# Side-chain substitutions in a minibinder against an adhesin GIN domain

The target is an auto-transporter adhesin head GIN domain-containing protein from Alphaproteobacteria, possibly a single domain of the full protein. Its binding site spans β-strands and adjoining loops, where many acidic side chains lie among nonpolar and basic ones.

Target sequence: MLINPLRAVTALAASAAVLAGMSSAETFTASEISFRDITGTVEIKTTSGDEMDISIQQGTTYRQVRLEEKDGVVTVVMDPWKEEEGLDCCDKRITRTFDARATREMTTGEPLDEALFADYPTIEVSMPFQGDVEFIDARIKLAMERLGGALHLDSCFVYGETSDLEEAVVNIIHGSRLVMGNVSAGLEIDVSGDADLRVGDASMVDVDVAGPGDVILGDIDGMLDISIAGSGLVRAARLDGPMTTRIAGSGAVAVKAGTADKLRAFIDGSGAIFFGGAVTQPELKLYGSSEVRVDEINGRLTHHGSGAVYVKGVKVDD

Starting binder sequence: DEEERRRRKRREFVFFQRLMRRRLQRAYDETDEDDPEARREALQETAEDLQEQFEDFLEELARV

Co-folded model of the target and the binder:
């Protein structure tokens, strides 16, 4: 058997430019994947099998993209040439330039500039449907197929979409645009910035908005807990279940239809709650120029403070 | 499927535990540490609200 010297030399020839143009692939028996400190493009597909296949186009920003497997979890670790590219995504100096360009493009309706990711890796994952995906300190362009498990997304920036999930925890500090499918169990959203987040139908929902972000939800049939500090907007198509809302500032919550089994609200400022349906035994602490507008009240209304309550557009007297 | 229902109930418990922690953390962060009485009052009010939510949640889990 002859070893081809040209193939051997080619396989051993490695440089920053050669590594940037090469892809690698590796297979694990694993159902969980965790990305650490990535800036890049990530695509996740799901299968009925028990194998995880990972394909990496490395780019030039990182010396390497390492895969480490332990106890059925694959961890994706970035090893940058420049120390500042290894910092928390919100502390990177380059991050401010990235965020300013990404935010401008989102607000003008232009397509995301692919040049933002040109020097960063592209990672393609095929994994078990009954699996979990985690991102820690991420700045990503994301596409995900259905996942029968949980997504934990701790990010400074995300642009993209997922399909249906069982559970999701989404933390975003800066502007982002993410469209998600249905989330059948728990959904937790934490937005600190100018994000546009859209989700399908859900069950147990906890939303926290600090600043001017927008969160849009479909039909909710478990519970809805909302906290807004600033001028953000949270909207839902329908709620059938209890609702708890706290607003500090001028933000708003709008639910287009449904029945709130219990409504607890605290508003301090000029915020508002709109509920296109009936609410049961509402407990409202409304201060400043705040208001709550509902279609119907079932049971006793408890109302404190200077804010106003309207039923079918008619103000309710004390 | 009984196994799927048990897993869903466990995830709902975990979800509520995270909700309680987030609400208490927010009450803590939104108060001034130079006014510990205001902070204590805010945390206590939040805990009382969460107790009511938790009781409602437990009744839903136990419903046959």

The 64-residue binder meets the site with two helices. Helix 1 runs from target Glu166 past Met204 to Asp208, while helix 2 lies near target Arg246 and Arg264. All structures and binding effects described here come from computation, not measurement. Each mutant is compared with the parent sequence, meaning the best design up to that point.

## 1. F15N

The F15N mutant underperforms the parent sequence in predicted binding. Binder Phe15, in helix 1, rests against target Gly186, Leu187, Met204, Val205 and Asp206. Asparagine is smaller and polar, and probably cannot cover this surface as an aromatic ring does. The mutant cannot be placed reliably on the target, and Phe15 stays.

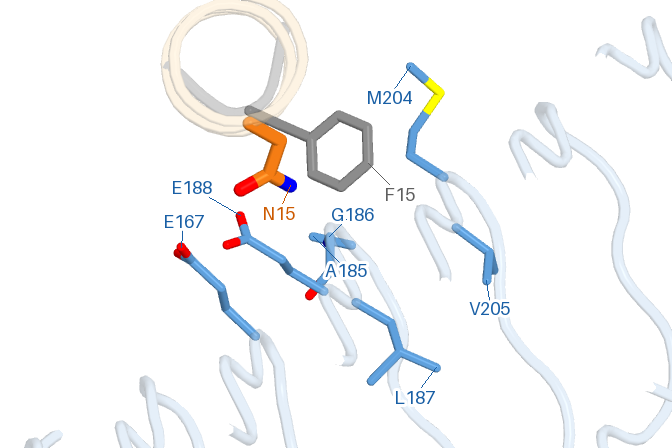
F15N is laid onto the parent's pose near target Gly186, Leu187 and Met204, with the old side chain gray, the new one orange and target residues blue. In every panel, a dashed line is a polar contact in that particular model; the description keeps to bonds found in a majority of the models.

## 2. F15H/R22H

The F15H/R22H mutant shows poorer predicted binding. Besides changing the ring at position 15, it removes binder Arg22, which forms salt bridges with target Glu188, Asp190 and Asp206. Histidine is more polar than phenylalanine and, unlike arginine, mostly uncharged, so either substitution could be responsible. The bound arrangement is uncertain, and neither is kept.

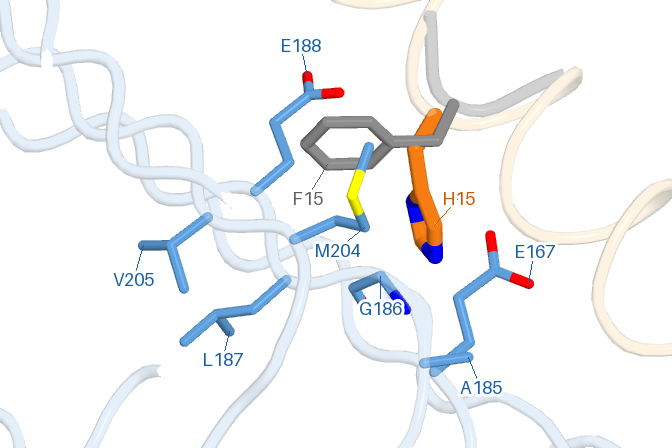
F15H is superimposed on the parent's pose beside target Gly186, Met204 and Val205.

## 3. F16D

Introduced into the parent sequence, F16D produces a computed loss in binding. Binder Phe16, in helix 1, only grazes target Met223, so lost contact explains little, and the mutant has no dependable bound model. A new carboxylate may be unwelcome near a methionine on a largely acidic surface. Phe16 is retained.

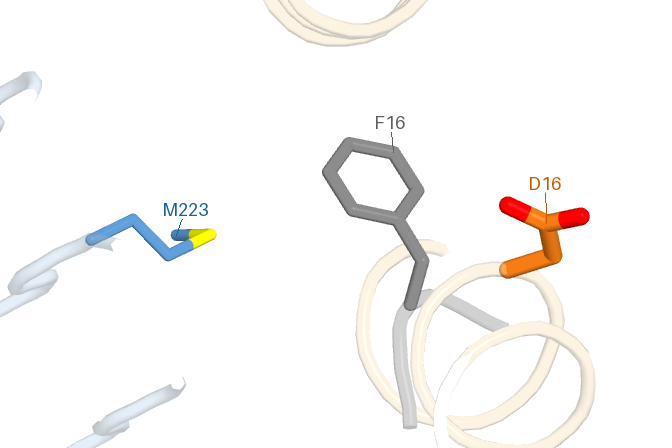
F16D is laid onto the parent's pose next to target Met223.

## 4. R18V

The R18V mutant's modelled binding falls short of the parent's. Binder Arg18 reaches from helix 1 to pair with target Glu188. Valine has no charge to offer, and its β-branched shape suits helices poorly. Either drawback could matter, although the mutant's position on the target is unresolved. Arg18 stays.

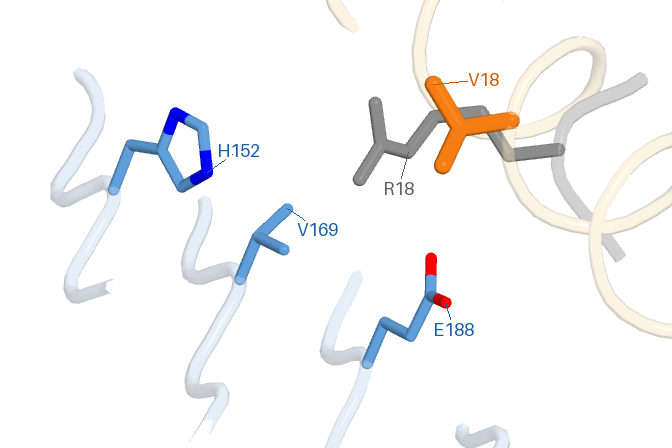
R18V is shown with target His152, Val169 and Glu188.

## 5. R11M/D49E

The R11M/D49E mutant shows better predicted binding. In helix 1, binder Arg11 forms salt bridges with target Glu166 and Glu167, whereas Met11 lies against both and also reaches Ala185. In helix 2, binder Asp49 pairs with target Arg246, whereas Glu49 finds no lasting partner.

Exposed salt bridges compete with water, so nonpolar packing may be worth more here, but this mutant alone cannot separate the substitutions. Both enter the parent sequence.

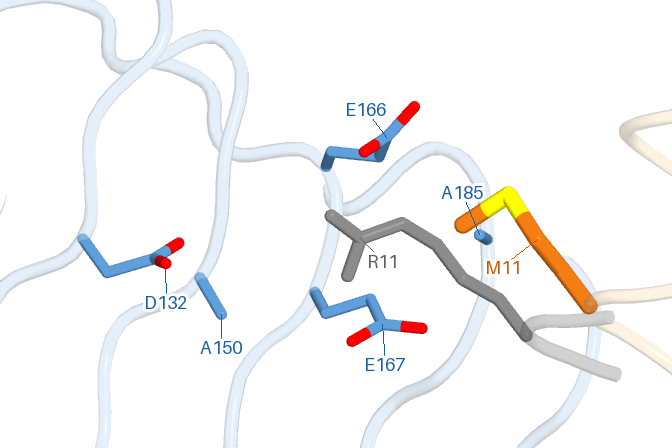
R11M is shown with target Glu166, Glu167 and Ala185.

## 6. R23K

Introduced into the parent sequence, R23K produces essentially no net change in computed binding. Binder Arg23, in helix 1, pairs with target Asp225 but sits near the positive charge of target Arg246. Lysine keeps the bridge and avoids that neighbor. Elsewhere, binder Arg18 gains a bridge to target Glu167 while binder Met11 loses touch with it, so small effects may cancel. The parent is unchanged.

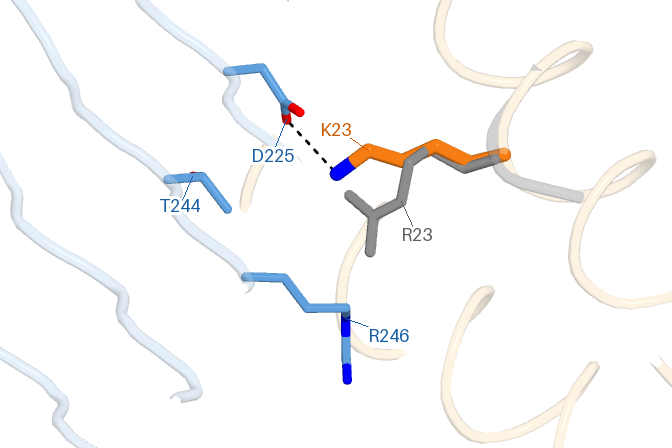
R23K is shown with target Asp225, Thr244 and Arg246.

## 7. E60I

The E60I mutant far outperforms the parent sequence in predicted binding. Binder Glu60, late in helix 2, holds a negative charge close to target Asp261. Isoleucine instead nestles against target Met204, Met223 and Pro242, and binder Asp56 also gains contact with that proline. Relieving repulsion while covering a hydrophobic patch probably explains the size of the gain. Ile60 is carried forward.

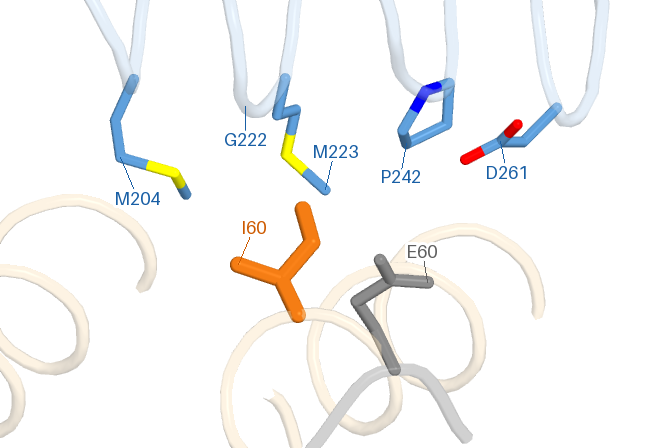
E60I is shown with target Met204, Met223, Pro242 and Asp261.

## 8. E52D

The E52D mutant shows roughly unchanged modelled binding. Binder Glu52, in helix 2, makes a salt bridge and a backbone hydrogen bond with target Arg264. The shorter aspartate loses both and remains near the like charge of target Glu283, suggesting that these bonds contribute little overall. The parent keeps Glu52.

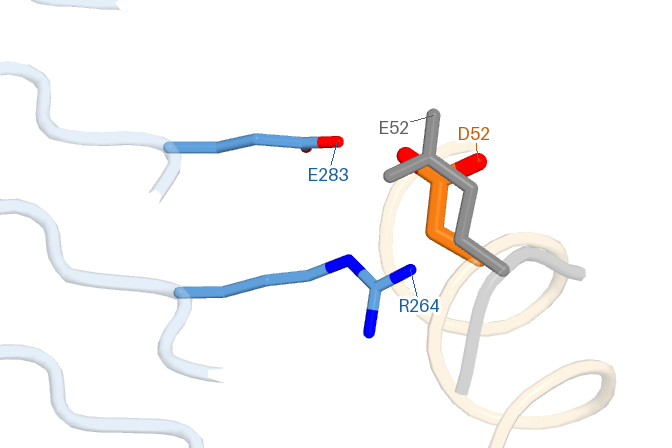
E52D is shown with target Arg264 and Glu283.

## 9. D56W/R63N

Introduced together, D56W/R63N produce a large predicted loss in binding. Binder Trp56 still touches target Pro242 but lacks the aspartate's bridge to Arg264. In the binder's terminal loop, Asn63 gives up the arginine's bridge to target Asp261. Binder Ile60 also loses contact with target Met204, and binder Phe16 with target Met223, so the bulky indole may disturb nearby packing. The two effects cannot be separated, and neither substitution is kept.

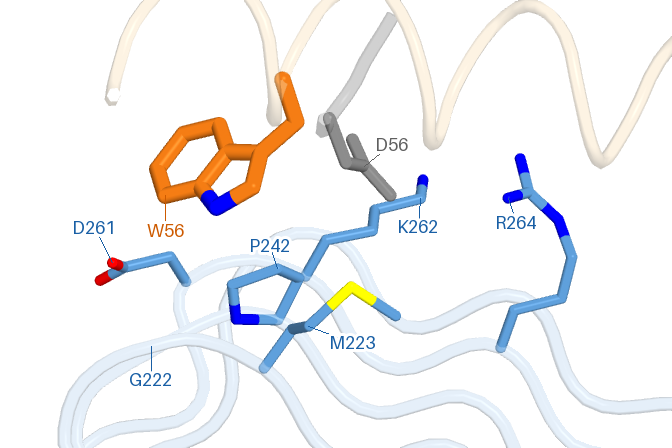
D56W is shown with target Pro242, Asp261 and Arg264.

## 10. Q53I

The Q53I mutant underperforms the parent sequence in computed binding. Binder Gln53, in helix 2, hydrogen-bonds to target Asp225 and Thr244. Isoleucine still touches the threonine but has no polar group, which probably leaves these partners less well satisfied. Gln53 stays.

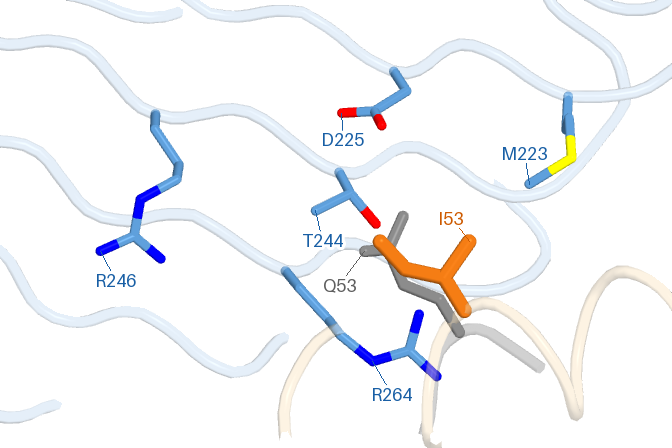
Q53I is shown with target Met223, Asp225 and Thr244.

## 11. F57Y/R63M

The F57Y/R63M mutant shows poorer predicted binding. Either ring at binder position 57, in helix 2, contacts target Met204, while binder Met63 cannot maintain the bridge to target Asp261. Losing that bridge is a plausible cost, shared with D56W/R63N, but so is bringing a hydroxyl near a nonpolar patch. Neither substitution is adopted.

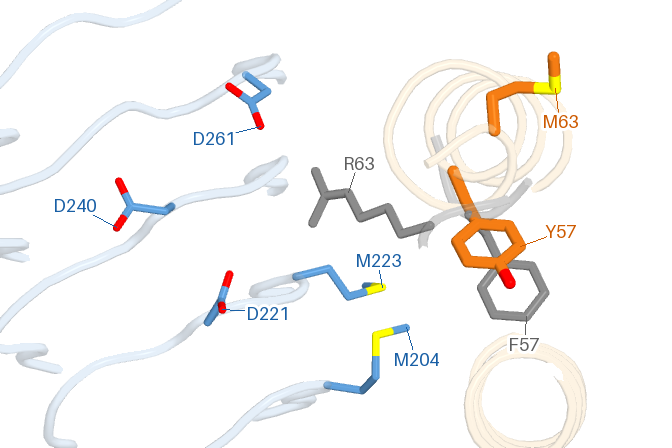
F57Y/R63M is shown with target Met204, Met223 and Asp261.

## 12. L19F/R22L

Introduced into the parent sequence, L19F/R22L produces a large loss in modelled binding. In helix 1, binder Leu19 fits against target Asp206 and Asp225, and binder Arg22 bridges target Glu188, Asp190, Asp206 and Asp208. Leucine cannot balance this acidic cluster, and phenylalanine may crowd position 19. No trustworthy complex emerges to distinguish these explanations, and the parent stands.

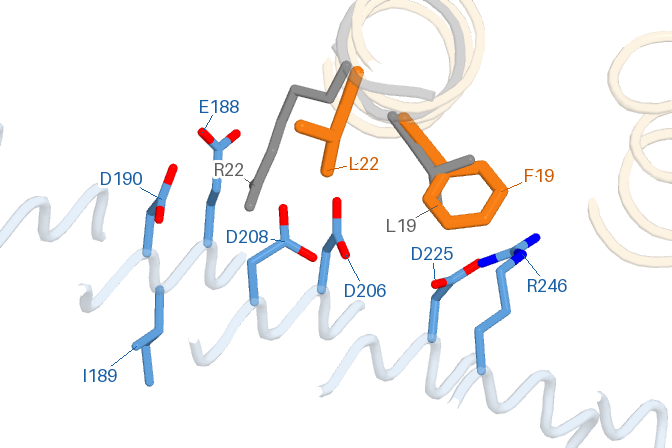
L19F/R22L is laid onto the parent's pose near target Glu188, Asp190, Asp206 and Asp225.

## 13. R23K

The R23K mutant, now made in a parent containing Ile60, outperforms that parent in predicted binding. Binder Lys23 again keeps the bridge to target Asp225 and avoids Arg246, but this time it also packs against the aspartate. Binder Ile60 adds contact with target Gly222. Since the same substitution is neutral in mutant 6, its benefit appears to depend on the surrounding fit. Lys23 joins the parent sequence.

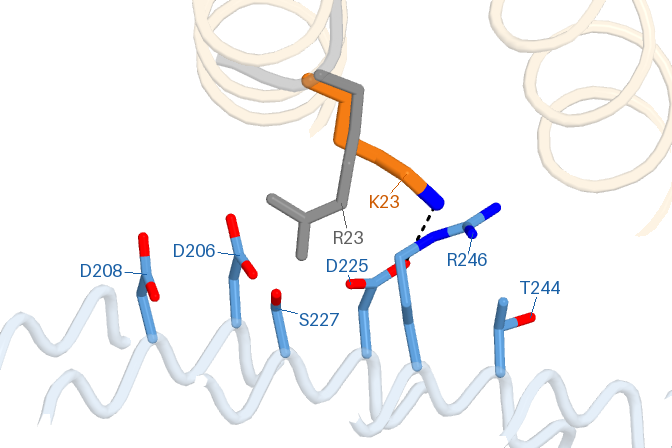
R23K is shown with target Asp206, Asp225 and Arg246.

## 14. F16V/R26E

The F16V/R26E mutant shows far poorer computed binding. Binder Phe16 rests on target Met223 in this parent, whereas valine merely brushes target Met204. Farther along helix 1, Glu26 turns the arginine's salt bridge with target Asp208 into an encounter between like charges. Repulsion and lost packing may both contribute, and neither substitution is kept.

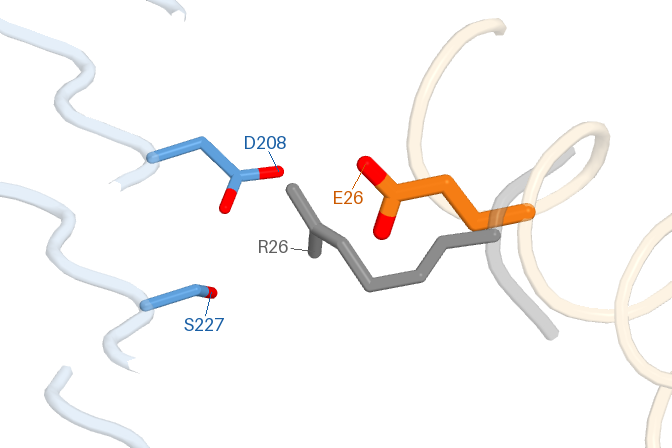
R26E is shown with target Asp208 and Ser227.

## 15. M11R

Introduced into the parent sequence, M11R produces a large predicted loss in binding. Binder Arg11 regains a bridge to target Glu166 but lacks methionine's packing against Glu167 and Ala185. The binder shifts, and its Phe15 slides off target Val205 and Asp206. Because binder Glu49 remains, this reversal isolates position 11 and suggests that methionine supplies the gain in mutant 5. Met11 stays.

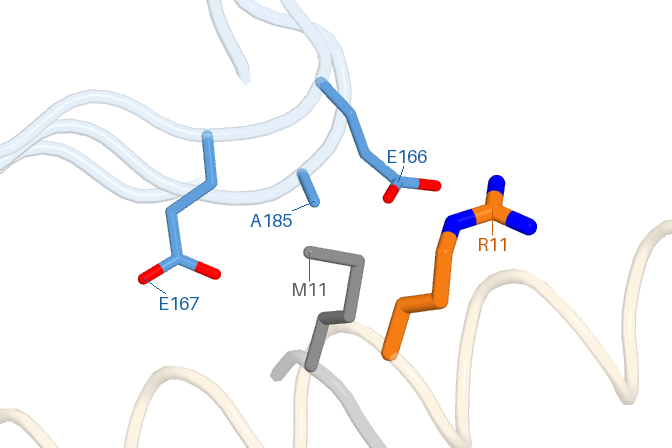
M11R is shown with target Glu166, Glu167 and Ala185.

## What the predictions favor

The best design carries R11M/R23K/D49E/E60I and is predicted to bind far better than the starting sequence, with a confidently modelled interface.

Final binder sequence: DEEERRRRKRMEFVFFQRLMRRKLQRAYDETDEDDPEARREALQETAEELQEQFEDFLEILARV

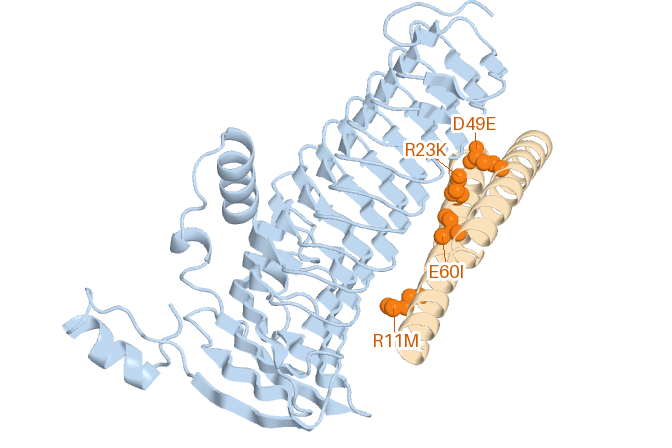
The final complex shows the target in pale blue and the binder in pale orange, with side chains that differ from the start as orange spheres.

The predictions favor nonpolar side chains at distinct places on the binder: methionine at 11 beside target Ala185, phenylalanine at 15 over Gly186 and Met204, phenylalanine at 16 beside Met223, and isoleucine at 60 on the patch formed by Met204, Met223 and Pro242.

Along the target's acidic strands, they favor positive charge from helix 1, with arginine at 18 and, once Ile60 is present, lysine at 23. Helix 2 is better served by a hydrogen-bonding glutamine at 53 than by isoleucine. Binder Leu19, Arg22, Arg26, Asp56, Phe57 and Arg63 also seem worth keeping, although the evidence comes only from paired substitutions. Position 52 accepts either acidic residue.

The predictions disfavor arginine at binder position 11, polar replacements for Phe15, and acidic side chains at 16, 60 and probably 26. Added hydrophobicity appears to help where it finds more nonpolar surface to cover, and is best avoided where it removes polar partners from target Glu188 or Asp225.